Q: A histidine on one strand of the target meets three side chains of the starting nanobody. What are the two proteins?

The target, a DUF3892 domain-containing protein from the Bacteroidota/Chlorobiota group: MAEYRISGVWKNSDGVITAYAFHTVTGPNKLTRAQKKTKAEAIATVELKGNHTITWLWNYKTSRFELGEKVTVVGTGNNKYLRSNPDNQLTDNLGHLINFDWIAP

The starting nanobody: EVQLVESGGGVVQPGGSLRLSCVASRITVSTMYMAWYRQTPGNQRDWLATIDKRGDIEYADSVKGRFTVSRDNAKNTVYLQMNSLRPEDTALYYCRDMYRDYWGQGTLVTVSS

Computed backbone of the complex, before any changes:
């Protein structure tokens, strides 16, 4: 059982998220460096029972990351996607995270 | 600062029941992603259950069917109802705000004859 933070995403030319920047929580105020996970890898990680994933949001006013919202897997089979709690919209609302394409392509 | 205070721990016989409370201050429990954990000496804290903003609850397999989480927004409190207690449930029990990573001080549960 592990705790993760998602700080950013990679997108293709159509703006579709292709990968997620995961950090493993290793202790109080301790996170690993970002590990790039494909969409399939991210879904498998988030939906494993006992794993807990929360977005890690850059706050431009304070110049710090802050904990965001619970991330869950929505959908079934090949139609699974990640979204942050709590809205009821059928949207991938992780697109507002930092775009890692220009940082670590 | 958010504060979480656990209470309701004590000594019970095997097969008994206890209800733990986690009272929050400076935050409304209906907006929390909250978890119950327990810890025995020399071990990591074990996750037991979560309740999110929507009221969706998950349980660890070790307690599913015996423990029940509930929330009382009027009292700003989350509960852990523990039934069919076993000696291996003896531990220090914590509530945790998963969003802010704040922990309570814990309440001790001892299950023994």
């Amino acid at each position: 059982m592990a705790e993760y933070r998602i700080s950013g995403v990679w997108k293709n030319s159509d703006g579709v998220i292709t990968a997620y920047a995961f950090h493993t929580v290793t202790g109080p105020n301790k996170l690993t460096r970002a590990q790039k996970k494909t969409k399939a890898e991210a879904i498998a990680t988030v939906e494993l029972k006992g794993n807990h994933t929360i977005t890690w949001l850059w706050n431009y006013k304070t110049s710090r990351f802050e904990l965001g919202e619970k991330v869950t897997v929505v959908g079934t089979g090949n139609n699974k996607y990640l979204r942050s709690n709590p809205d009821n919209q059928l949207t991938d609302n992780l697109g507002h995270l930092i775009n890692f394409d220009w940082i670590a392509p | 600062e958010v504060q979480l205070v656990e209470s309701g721990g004590g000594v019970v016989q095997p097969g008994g029941s206890l209800r733990l409370s986690c009272v929050a201050s400076r935050i409304t429990v209906s907006t929390m992603y909250m978890a119950w954990y327990r810890q025995t000496p020399g071990n990591q804290r074990d996750w037991l259950a979560t309740i999110d903003k929507r009221g969706d609850i998950e349980y660890a397999d070790s307690v599913k069917g015996r423990f029940t989480v509930s929330r009382d927004n009027a009292k700003n409190t989350v509960y852990l109802q523990m039934n069919s207690l076993r000696p291996e449930d003896t531990a220090l029990y914590y509530c945790r705000d998963m969003y802010r990573d704040y922990w309570g001080q814990g309440t001790l549960v001892t299950v023994s004859s």

A: That histidine is the target's His52, with Glu3, Ile54, Glu69 and Lys70 also in the site. Numbering is sequential along each chain, including the nanobody, which carries every substitution. All structures and binding effects here are computed, and none is experimentally tested. The best design so far serves as the baseline.

Q: What about asparagine in place of Tyr59 and arginine in place of Tyr99? Tyr59 makes a backbone hydrogen bond with target Lys49. Tyr99, in CDR3, rests against target Ile54, Glu69 and Lys70 and hydrogen-bonds to Glu69.

A: The pair is computed to be strongly unfavorable, with no reliable binding position. Losing the ring at 99 may matter, but the two effects cannot be separated.

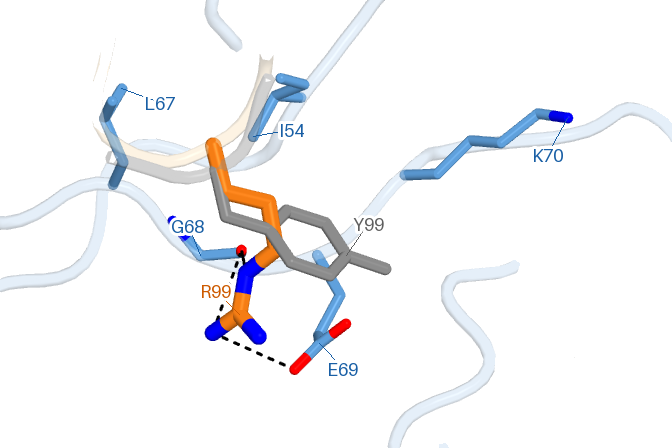
Arginine (new, orange) in place of Tyr99 (old, gray), with target Ile54, Glu69 and Lys70 in blue. These views use one predicted model apiece and draw its polar contacts as dashes; the text goes by what most predictions agree on, which may be fewer bonds.

Q: And lysine in place of Tyr59, with tryptophan in place of Arg100, which grazes target Leu67?

A: This comes out far behind in the prediction, again without a settled pose. Both designs alter Tyr59, but its contact uses the backbone and offers little explanation.

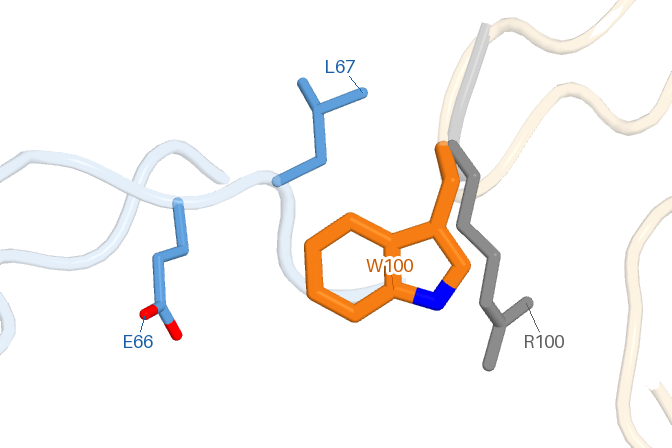
Tryptophan in place of Arg100, overlaid on the baseline pose near target Glu66 and Leu67.

Q: Tyr33 in CDR1 lies against target Ile54 and Lys70, and Met98 in CDR3 against target His52. What about tryptophan in place of Tyr33 and phenylalanine in place of Met98?

A: Together they are computed to be favorable and become the baseline. Trp33 keeps the old contacts and adds His52, while Phe98 touches His52 and target Glu3. The broader rings probably cover the strands more fully, though neither earns the credit alone. Binder Tyr99 trades its packing against Lys70 for a hydrogen bond to that residue's backbone.

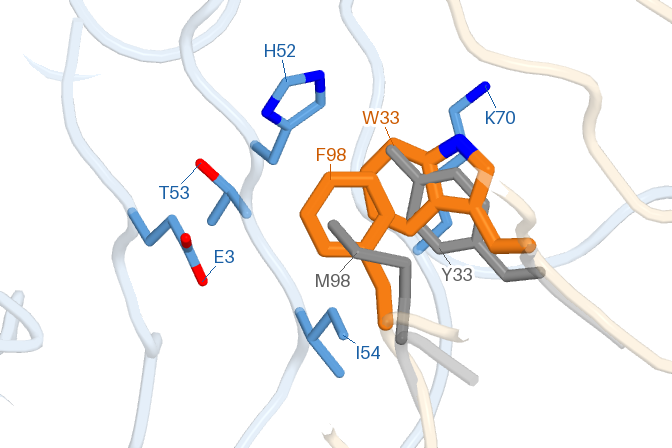
Tryptophan in place of Tyr33 and phenylalanine in place of Met98, with target Glu3, His52, Ile54 and Lys70.

Q: Suppose we put methionine in place of that Trp33, and tyrosine in place of Glu58, which leans on target Lys49?

A: The design falls far behind in the prediction and has no dependable pose. Flexible methionine may be a poor substitute for a flat ring spanning three target residues, and a negative charge near Lys49 also disappears.

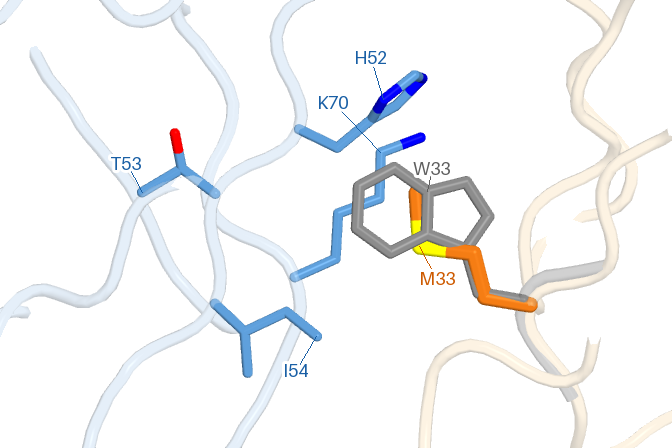
Methionine in place of Trp33, overlaid on the baseline pose with target His52, Ile54 and Lys70.

Q: How about aspartate in place of Glu58 and phenylalanine in place of Tyr99? Tyr99 now touches target Ile54 and Glu69, hydrogen-bonding to Glu69 and the Lys70 backbone.

A: Small as they are, these substitutions are computed to be very unfavorable, leaving the placement uncertain. Phenylalanine lacks tyrosine's hydrogen-bonding hydroxyl and aspartate has less reach than glutamate; either could contribute.

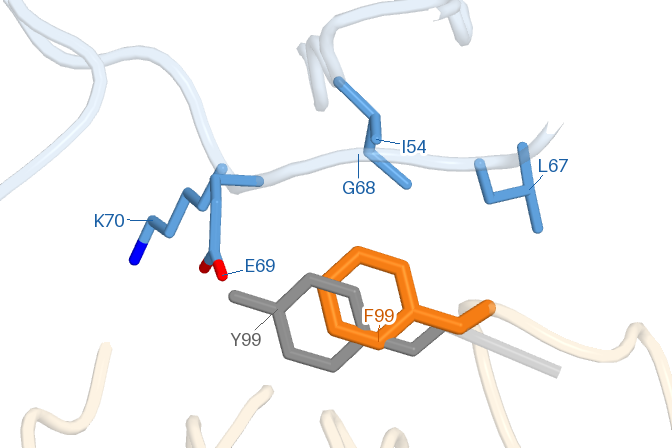
Phenylalanine in place of Tyr99, with target Ile54, Glu69 and Lys70.

Q: Lys53 in CDR2 forms a salt bridge with target Glu69. What happens with valine in place of Lys53 and lysine in place of Tyr99?

A: The prediction puts this far behind, with no convincing complex. Valine cannot form the bridge, and a lysine at 99 apparently does not compensate.

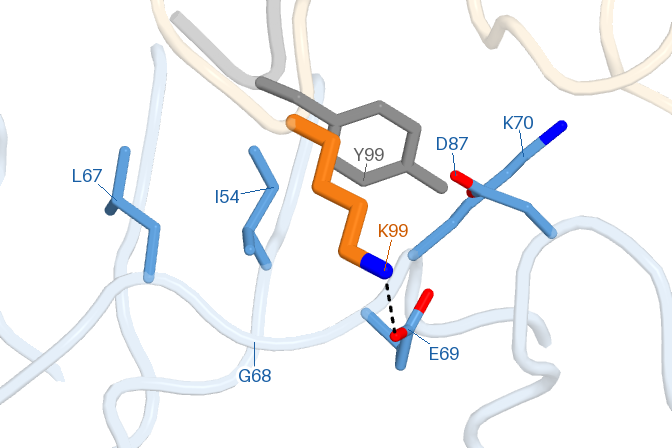
Lysine in place of Tyr99, with target Ile54, Glu69, Lys70 and Asp87.

Q: What about leucine in place of Arg54, which only brushes target Pro86, and tryptophan in place of Tyr99?

A: That is computed to be strongly unfavorable, and no pose stands out. Since Arg54 makes so little contact, a poor fit of the bulkier ring at 99 is the likelier cause.

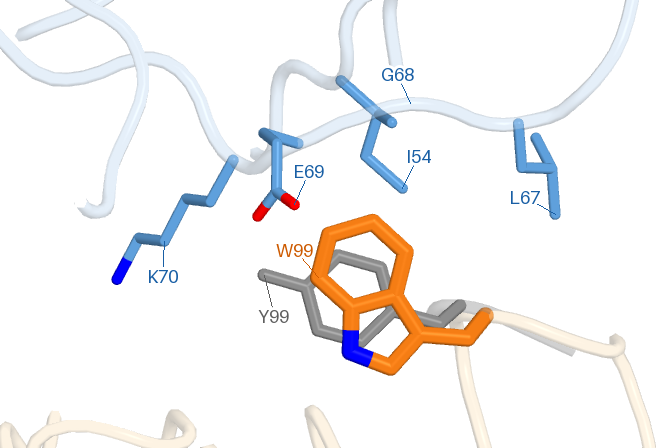
Tryptophan in place of Tyr99, with target Ile54, Glu69 and Lys70.

Q: And lysine in place of Arg54, with glycine in place of Phe98, the ring against target Glu3 and His52?

A: It comes out far behind in the prediction, without a trustworthy pose. Glycine removes the ring and may loosen CDR3, plausibly a greater disturbance than exchanging positive residues at the rim.

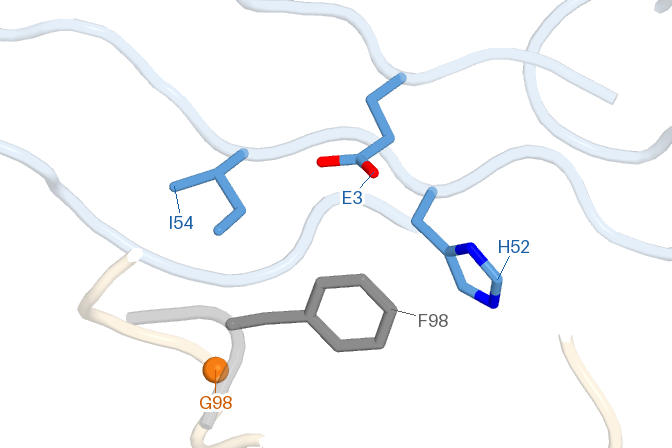
Glycine in place of Phe98, overlaid on the baseline pose with target Glu3, His52 and Ile54.

Q: What if lysine in place of Arg54 comes with arginine in place of Tyr99?

A: This too is computed to be very unfavorable, with no settled placement. Arg99 has now fared badly with two different partners, suggesting that a long positive side chain is unsuitable despite the nearby target Glu69.

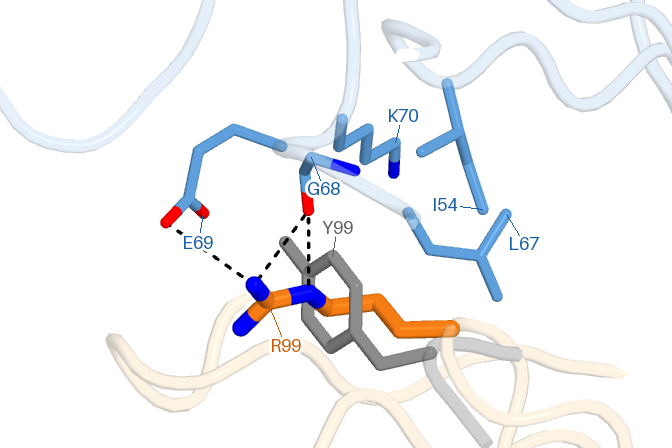
Arginine in place of Tyr99, with target Ile54, Gly68, Glu69 and Lys70.

Q: Met34 has no consistent target contact. What about leucine in place of Met34 and asparagine in place of Tyr99?

A: The pair comes out ahead in the prediction and is carried forward. Asn99 gives up tyrosine's contacts and hydrogen-bonds to the backbone of target Gly68. Binder Trp33 gains target Thr53, and binder Tyr37 and Glu58 hydrogen-bond to target Glu3 and the Gly50 backbone, respectively. A compact polar residue may let the surfaces settle together. Leu34 makes no consistent contact either, but could help from within the fold.

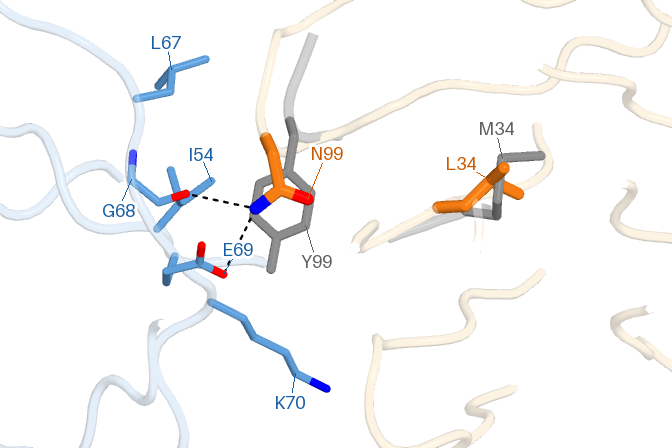
Asparagine in place of Tyr99 and leucine in place of Met34, with target Ile54, Gly68 and Glu69.

Q: Arg96 in CDR3 forms a salt bridge with target Glu3, while Arg54 now has no lasting contact. How do phenylalanine in place of Arg96 and alanine in place of Arg54 fare?

A: They are computed to be strongly unfavorable, and the pose becomes unreliable. Phenylalanine leaves Glu3 without its positive partner, the more evident loss.

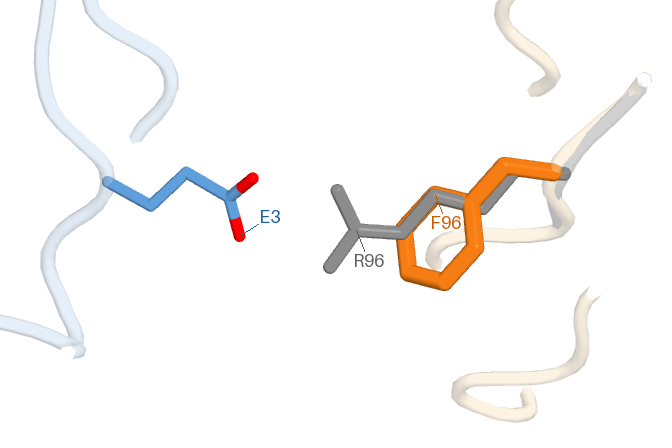
Phenylalanine in place of Arg96, overlaid on the baseline pose beside target Glu3.

Q: Then lysine in place of Arg96, with arginine in place of Tyr59, whose backbone hydrogen bond with target Lys49 is present in this baseline?

A: The design lands far behind in the prediction, with no clear pose. Lysine keeps the charge but may lack arginine's reach and forked hydrogen bonding toward Glu3. The substitution at 59 could also be responsible.

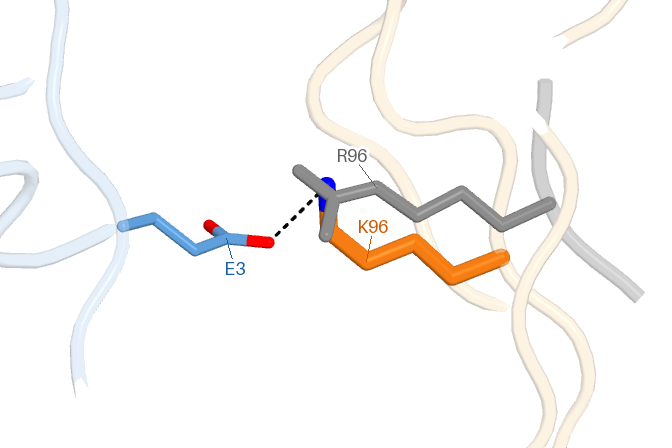
Lysine in place of Arg96, beside target Glu3.

Q: And lysine in place of Arg96 with arginine in place of Lys53, which bridges to target Glu69 and touches Pro86?

A: Both charges survive, yet the result is computed to be very unfavorable and lacks a firm pose. Every design replacing Arg96 has fared this way, suggesting that its shape matters as well as its charge.

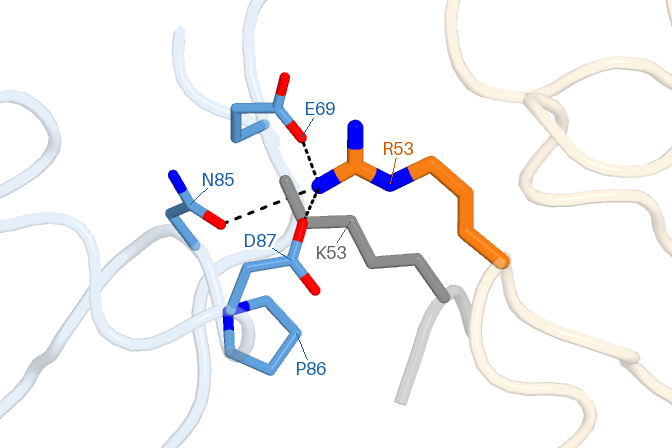
Arginine in place of Lys53, with target Glu69, Asn85, Pro86 and Asp87.

Q: What about serine in place of Lys53 and tyrosine in place of Asn99, which hydrogen-bonds to the target's Gly68 backbone?

A: This comes out behind in the prediction. Ser53 makes no stable contact, so the salt bridge is gone. Tyr99 recovers target Ile54, Glu69 and the Lys70 backbone, but binder Trp33 loses target Thr53 and binder Tyr37 loses target Glu3. Both the missing charge and the returning ring may contribute.

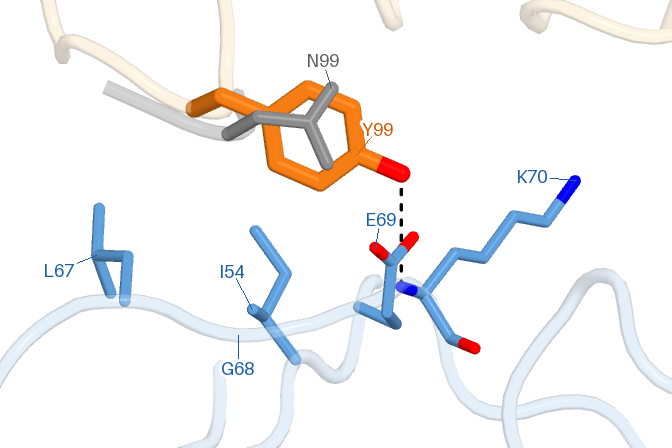
Tyrosine in place of Asn99, with target Ile54, Gly68, Glu69 and Lys70.

Q: Neither Thr28 nor Arg54 holds a regular target contact. What about alanine in place of Thr28 and leucine in place of Arg54?

A: The pair is computed to be favorable and becomes the baseline. Ala28 stays clear of the target, Leu54 just grazes target Asn85, and binder Thr50 loses target His52, so the contacts do not explain the gain. Leucine's tolerance here does point toward Trp99 as the trouble in their earlier pairing.

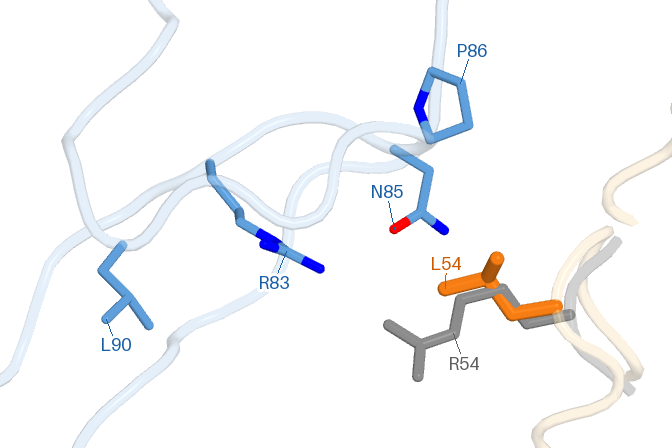
Leucine in place of Arg54, with target Arg83, Asn85, Pro86 and Leu90.

Q: How about arginine in place of Lys53 and tyrosine in place of Asn99, whose partners are target Glu69 and Pro86, and the Gly68 backbone, respectively?

A: In the prediction, this comes out behind. Arg53 keeps the salt bridge but loses Pro86. Tyr99 regains its packing and hydrogen bonds, while binder Trp33 again loses target Thr53. That recurring loss suggests tyrosine shifts the fit, though it is never substituted alone.

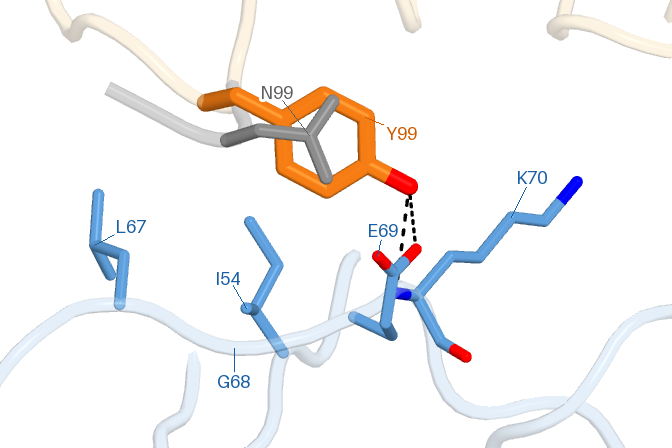
Tyrosine in place of Asn99, beside target Ile54, Gly68, Glu69 and Lys70.

Q: Which design is best overall?

A: The one carrying Ala28, Trp33, Leu34, Leu54, Phe98 and Asn99. It comes out far ahead of the start in the prediction, with moderate confidence in its modeled interface.

Its sequence: EVQLVESGGGVVQPGGSLRLSCVASRIAVSTMWLAWYRQTPGNQRDWLATIDKLGDIEYADSVKGRFTVSRDNAKNTVYLQMNSLRPEDTALYYCRDFNRDYWGQGTLVTVSS

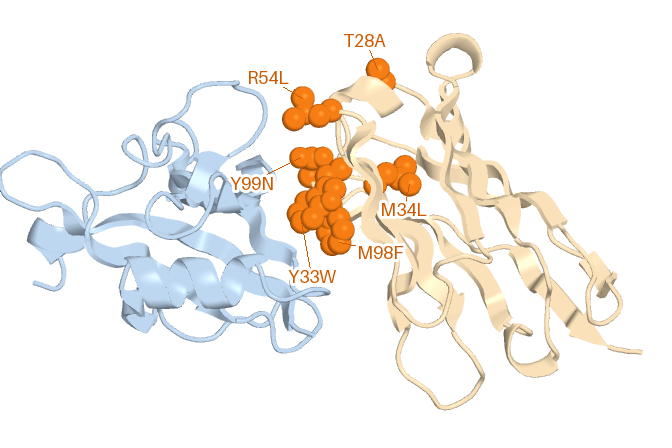
The final complex, with the target pale blue, the binder pale orange and side chains differing from the start as orange spheres.

Q: What does this target want from a binder?

A: The predictions favor aromatic cover around the target's His52. Binder Trp33 spans target His52, Thr53, Ile54 and Lys70, while binder Phe98 and framework Trp47 also meet the histidine. Salt bridges surround this patch: binder Arg96 to target Glu3, Lys53 to Glu69, Asp52 to Lys70 and Asp61 to Lys49. The last two, like Trp47, are never varied, so their importance is inferred from contacts.

At binder position 99, the predictions favor a small polar side chain, asparagine, bonding to the target's Gly68 backbone, and they retain binder Glu58 by the target's Gly50 backbone. They disfavor designs with long positive residues, phenylalanine or tryptophan at 99, designs that remove the rings at 33 or 98, and those replacing Arg96, Lys53, Glu58 or Tyr59, even conservatively. Because every substitution comes with a partner, these preferences are firmer for the combinations than for any single residue.